# Reading a minibinder interface on a PqqD family protein

The target, a bacterial PqqD family protein, presents a mixed chemical surface. Its strands and helices set hydrophobic side chains among charged and polar ones, so a binder must cover greasy patches while finding partners for any polar groups it buries. The starting design, a 74-residue minibinder, approaches this problem with both helices and strands. All structures and effects described here come from prediction, and binding was never measured.

Target sequence: MLMLSSTVSIKHEEENYMLFDNSNGNIYKINEVSHKILSLCDGENSNENIILSLTNEFDVAKADVKKDFNDLIKILLNKQYIYDNDN

Starting binder: MEEAFRALLRSPLSEEEPDDIFEIAVAVAAEFPSAAAESRGLWSFEPVPLEPVARALLRGDGAAGRRFRRLLRQ

Each trial makes one or more swaps in the parent, the best binder so far, and is judged against it. Swaps always refer to binder residues.

## Trial 1: R10K

R10K is predicted to be tolerated, and the parent stays. The binder's loop arginine rests against target S23, whereas lysine only grazes target N22 and S23. Both side chains are long and positive, and the weakened contact appears to matter little.

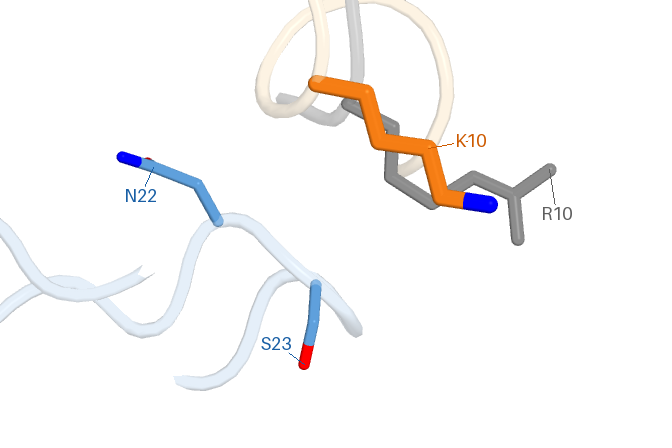
R10K beside target N22 and S23, with the old side chain gray, the new one orange and target residues blue. Throughout, dashed lines are the polar contacts of just the one model drawn; the discussion ignores those that don't recur across predictions.

## Trial 2: W43M

W43M ranks about level with the parent and is not kept. In the binder's second strand, tryptophan lies against target D68, D71, L72 and I75 and hydrogen-bonds to the D68 backbone. Methionine loses that bond but reaches target V33, I37 and F69 while still touching D68 and L72. A flexible hydrophobic chain may compensate by finding different partners.

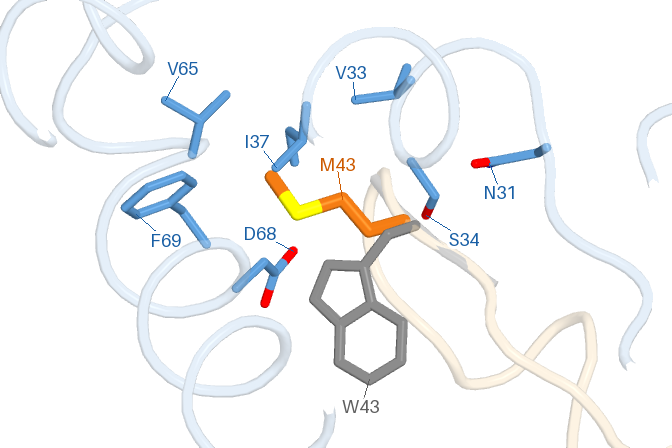
W43M among target N31, V33, S34, I37, V65, D68 and F69.

## Trial 3: L9Q

Predicted binding is unchanged by L9Q, so the parent stands. Leucine and glutamine both touch target G25 from the loop after the binder's first helix. Since a polar amide serves equally well, this contact probably owes little to hydrophobic burial.

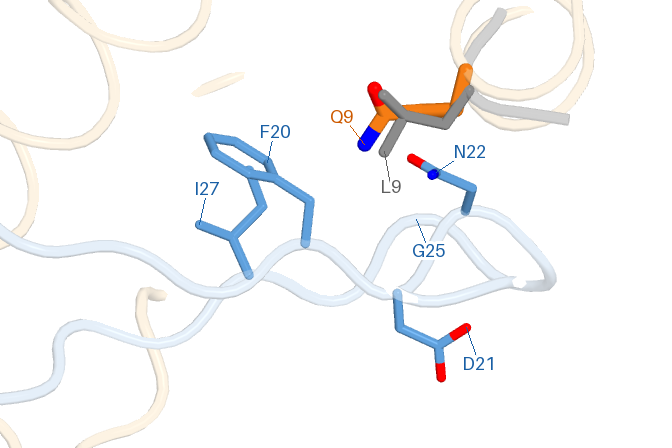
L9Q near target F20, D21, N22, G25 and I27.

## Trial 4: A25W

A25W is computed to be unfavorable and is dropped. Alanine in the binder's second helix touches target M18, while tryptophan spreads over K11, E13, N16, M18 and F20. Meanwhile, binder D19 loses its salt bridge to target K11, and binder F22 loses contact with that lysine too. The large ring seems to win its contacts at its neighbors' expense.

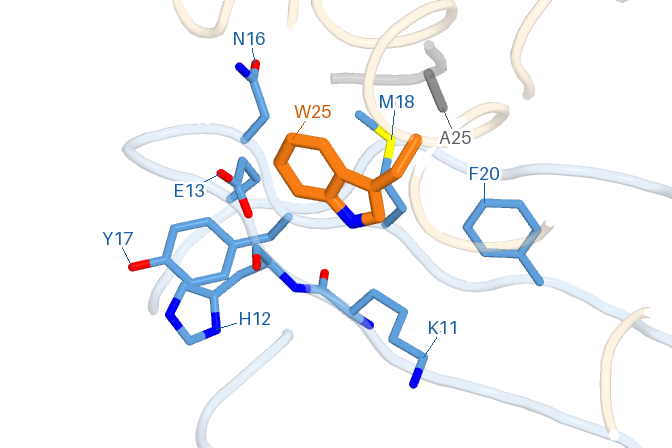
A25W with target K11, H12, E13, N16, Y17, M18 and F20, the old binder overlaid on the new pose.

## Trial 5: F5L

F5L is predicted to be neutral and is not adopted. Phenylalanine in the binder's first helix leans on target I27, but the shorter leucine makes no lasting target contact. New interactions elsewhere, including a salt bridge from binder E38 to target K79, may offset the loss.

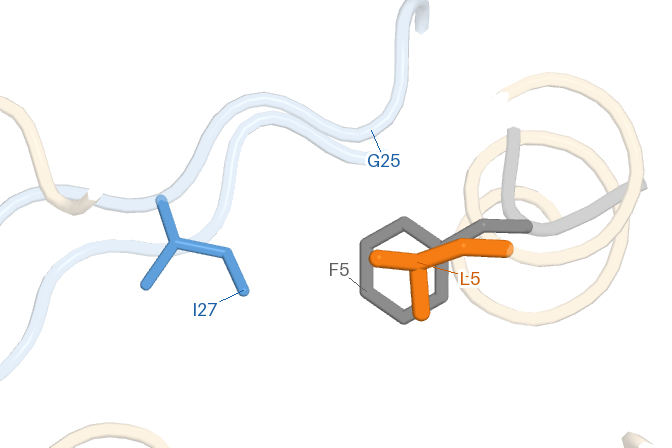
F5L near target G25 and I27.

## Trial 6: R6T/F22E

R6T/F22E ranks lower, and the parent is retained. Arginine in the first helix hydrogen-bonds to target N26 and the N24 backbone, while threonine merely brushes that region. In the second helix, phenylalanine covers target K11, H12, E13, N16, M18 and F20. Glutamate keeps only K11 and F20, forming a salt bridge to K11 as binder D19 loses its own. Either the missing hydrogen bonds or the reduced coverage could be responsible.

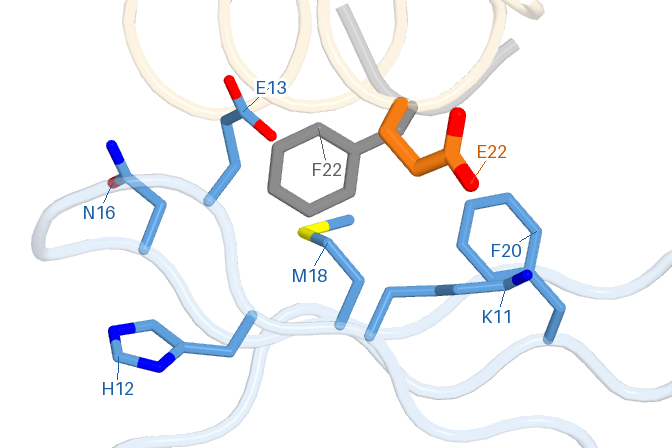
F22E with target K11, H12, E13, N16, M18 and F20.

## Trial 7: L9P

L9P is predicted to be advantageous and becomes the parent. Leucine touches target G25, yet proline has no persistent target contact here, and a few contacts elsewhere disappear. The contacts do not explain the gain. Proline restricts backbone rotation, so it may help set the shape of this binder loop.

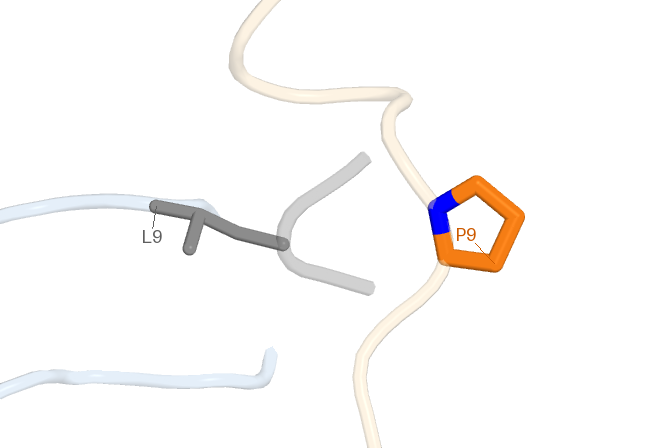
L9P, with the old binder overlaid on the new pose and no target residue near enough to draw.

## Trial 8: P18Y

With P18Y, predicted binding is improved, and the swap is carried forward. Proline in the binder's second helix has no stable partner on the target. Tyrosine lies against target S9 and F20 and hydrogen-bonds to S9 and N22, while binder I21 regains contact with target F20. A ring tipped with a hydroxyl plausibly suits this patch, where an aromatic residue sits beside polar ones.

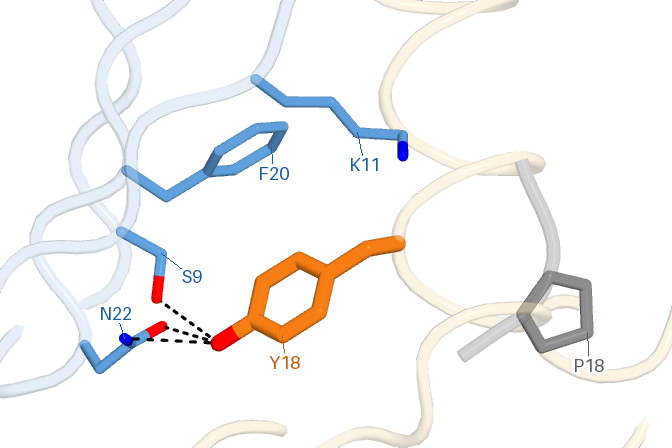
P18Y with target S9, K11, F20 and N22, the old binder overlaid on the new pose.

## Trial 9: S44A/P47R

The pair S44A/P47R is predicted to be tolerated, leaving the parent in place. Both positions lie in the binder's second strand. Alanine gives up serine's hydrogen bond to the backbone of target N31, but its own backbone still bonds to N31 and S34. Arginine, like proline, contacts target Y28. The surviving main-chain bonds may be why these side chains can change.

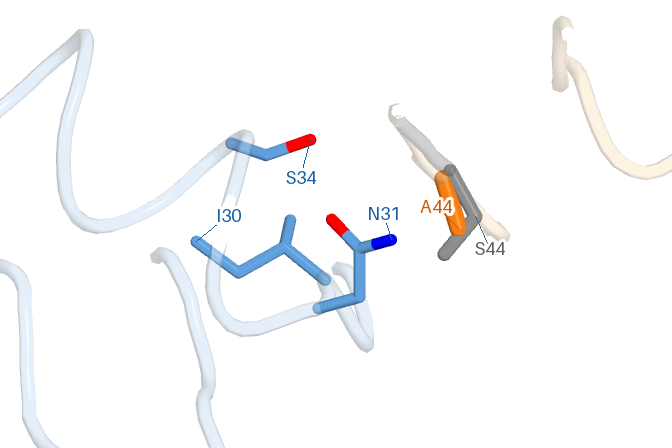
S44A beside target I30, N31 and S34.

## Trial 10: F45H

F45H is predicted to be severely damaging and is discarded. From the binder's second strand, phenylalanine reaches a largely hydrophobic pocket formed by target L19, Y28, I30, L76, K79 and Y81. Histidine only skims target L72, and binder L42 loses its hold on target V65 and its backbone bond to D68. The likely cause is polarity: burying imidazole is costly unless its nitrogens find partners.

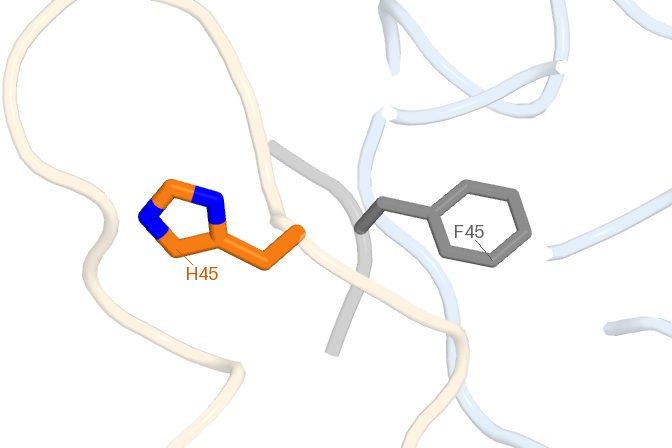
F45H, with the old binder overlaid on the new pose and no target residue within drawing range.

## Trial 11: A25S

A25S leaves predicted binding unchanged and is not kept. Alanine in the second helix now touches target M18 and I27, and serine retains M18. Set beside the tryptophan result, this suggests that small size matters more here than strict hydrophobicity.

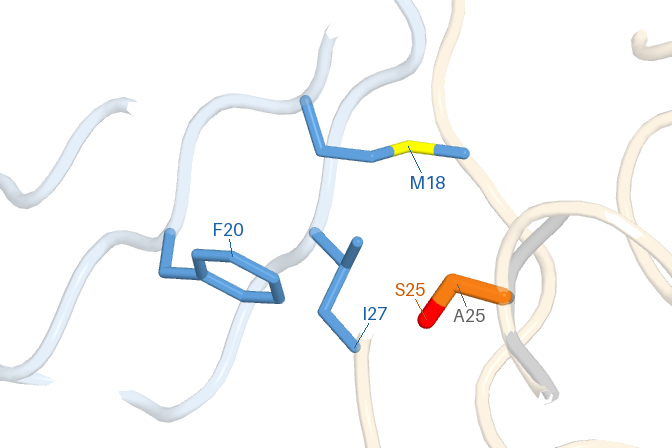
A25S near target M18, F20 and I27.

## Trial 12: Y18M

Y18M ranks alongside the parent, which keeps its tyrosine. Methionine preserves contact with target F20 but loses the hydrogen bonds to S9 and N22. This refines the reading of trial 8: covering F20, or simply removing proline from the helix, may count for more than those bonds.

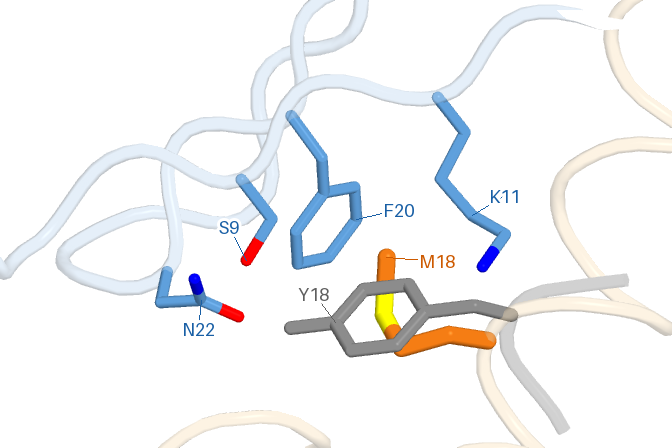
Y18M with target S9, K11, F20 and N22.

## Trial 13: F22L/F45I

F22L/F45I is computed to be favorable, and both swaps enter the parent. Leucine in the second helix covers less than phenylalanine, keeping target H12, E13 and M18. Target K11 gains contact with binder Y18 and loses its salt bridge to binder D19.

In the strand, isoleucine retains target Y28 and I30 and adds L72, giving up the rest of phenylalanine's pocket. Binder S44 also forms a main-chain bond with the target N31 backbone. Isoleucine is nonpolar and favors strands, which may help, but neither swap can be credited alone.

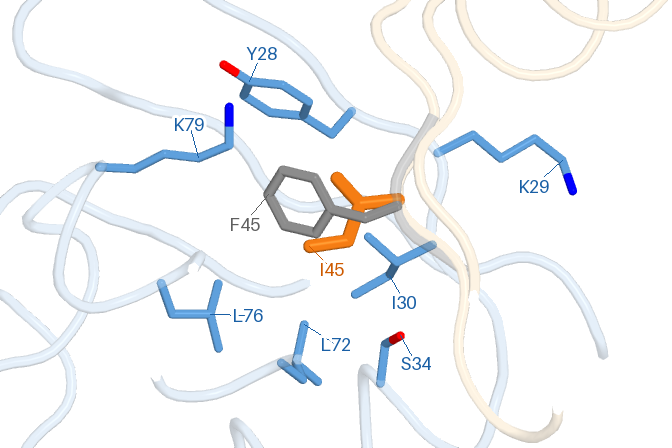
F45I among target Y28, K29, I30, S34, L72, L76 and K79.

## Trial 14: F5L/L22F

Predicted binding is reduced by F5L/L22F, and the pair is rejected. Binder F5 now contacts target F20, G25 and I27, whereas leucine scarcely reaches G25. Phenylalanine at position 22 recovers target K11, N16 and F20, and binder D19 regains its bridge to K11 as binder Y18 loses that contact. The earlier neutrality of F5L casts suspicion on L22F, but F5 has more partners in this parent, so either swap could contribute.

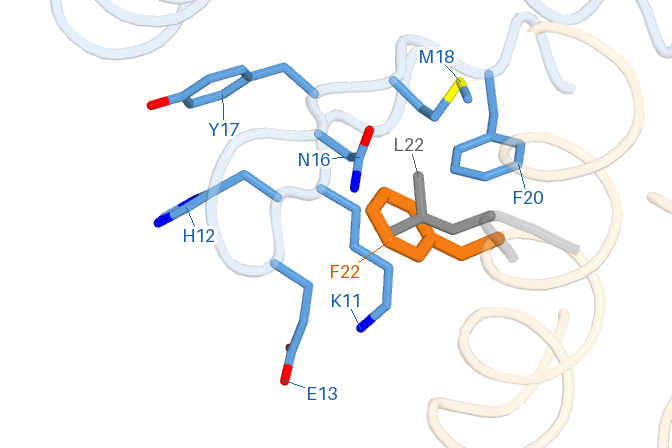
L22F with target K11, H12, E13, N16, Y17, M18 and F20.

## Trial 15: R40Q

R40Q is predicted to be neutral, and arginine stays. In the binder's first strand, it forms a salt bridge with target D71, while glutamine makes only glancing contact with K67, D68 and D71. The bridge may be worth little because water competes for both charges and the positive target K67 lies nearby.

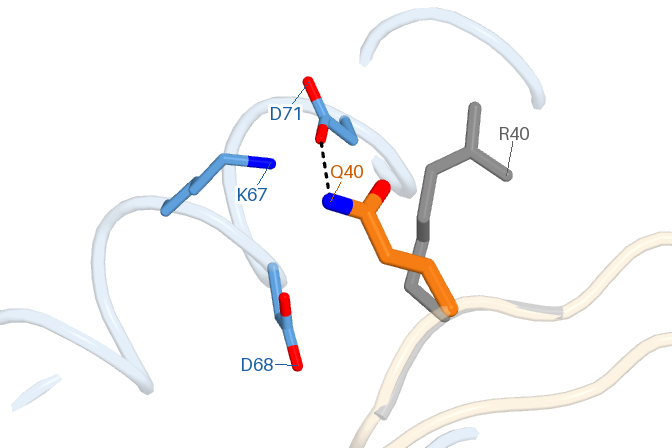
R40Q near target K67, D68 and D71.

## Trial 16: V48R

V48R ranks far lower and is abandoned. Just beyond the binder's second strand, valine pairs its backbone with target I27 and nestles against I27 and Y28. With arginine, the complex cannot be modelled reliably, so no new contacts can be assigned. A long, charged chain plausibly fits poorly where a compact one shelters main-chain pairing.

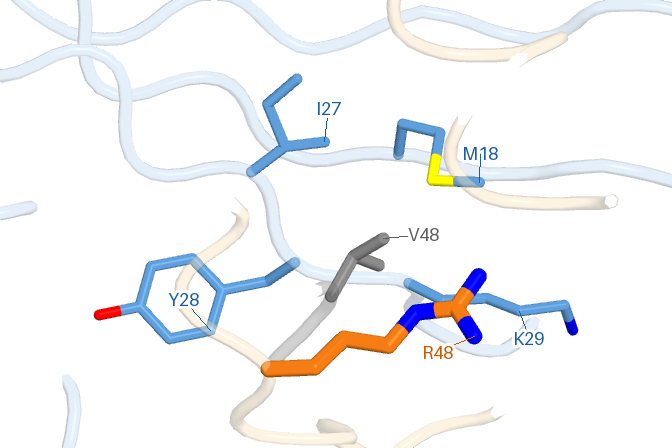
V48R with target M18, I27, Y28 and K29.

## Trial 17: A25F/R40N

A25F/R40N is predicted to be strongly deleterious, so the parent holds. Alanine in the second helix only lightly meets target M18 and I27, while phenylalanine presses against Y17, M18, I27, Y28 and K29. Asparagine in the first strand trades the salt bridge for hydrogen bonds to target D68 and D71. Given the results for A25W and R40Q, crowding at position 25 is the likelier cause, although this pair does not isolate it.

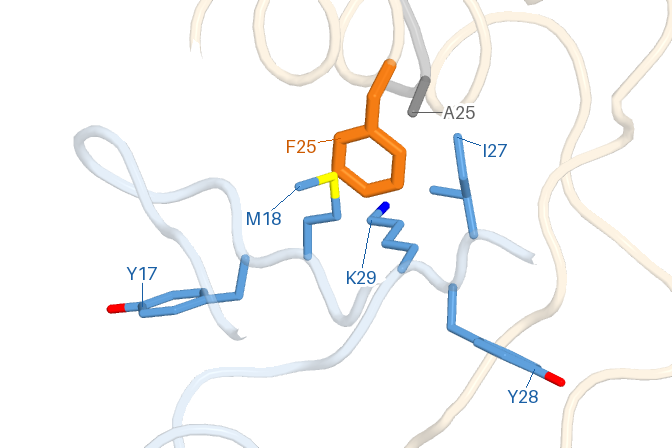
A25F among target Y17, M18, I27, Y28 and K29.

## Trial 18: R6Y/W43F

R6Y/W43F is computed to be highly unfavorable and is not retained. Tyrosine in the first helix loses arginine's hydrogen bonds to target N24 and N26. Phenylalanine in the second strand keeps target D68 and L72 but loses S34, D71, I75 and the bond to the D68 backbone. Binder I45 also parts from target L72. Methionine was tolerated at position 43 without that bond, so the arginine's loss or the rigid phenyl ring's fit may matter more; the two cannot be separated here.

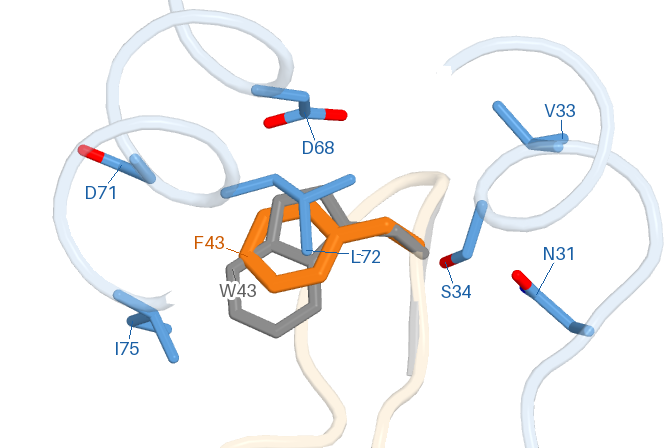
W43F among target N31, V33, S34, D68, D71, L72 and I75.

## The resulting design

The best binder is the one from trial 13, carrying L9P/P18Y/F22L/F45I. It ranks far higher than the starting design, and its interface is predicted with confidence.

Final binder: MEEAFRALPRSPLSEEEYDDILEIAVAVAAEFPSAAAESRGLWSIEPVPLEPVARALLRGDGAAGRRFRRLLRQ

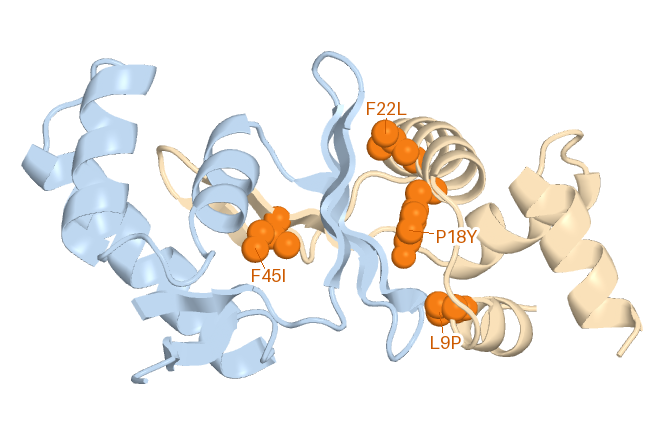
The final complex, with the target pale blue, the binder pale orange and side chains that differ from the start as orange spheres.

## What this target asks of a binder

The predictions favor a binder strand paired along the target's own, with binder S44, E46 and V48 making main-chain bonds to target N31, K29 and I27. Position 45 wants a nonpolar side chain against target Y28 and I30, such as isoleucine or phenylalanine, and position 48 is best left as a compact valine. Binder L42 and W43 cover the target's helical side, with methionine an acceptable alternative at 43.

On the target's sheet, the predictions favor tyrosine or methionine at binder position 18 to cover target F20, and a small residue at 25 facing target M18. The best design also has leucine at 22, chosen together with I45, and proline in the loop at 9. Binder R6 is worth preserving, although it was only replaced in pairs, while positions 10 and 40 appear more forgiving.

The main things to avoid are histidine in the pocket at 45, arginine at 48 and bulky rings at 25. On this surface, extra contacts do not by themselves improve predicted binding.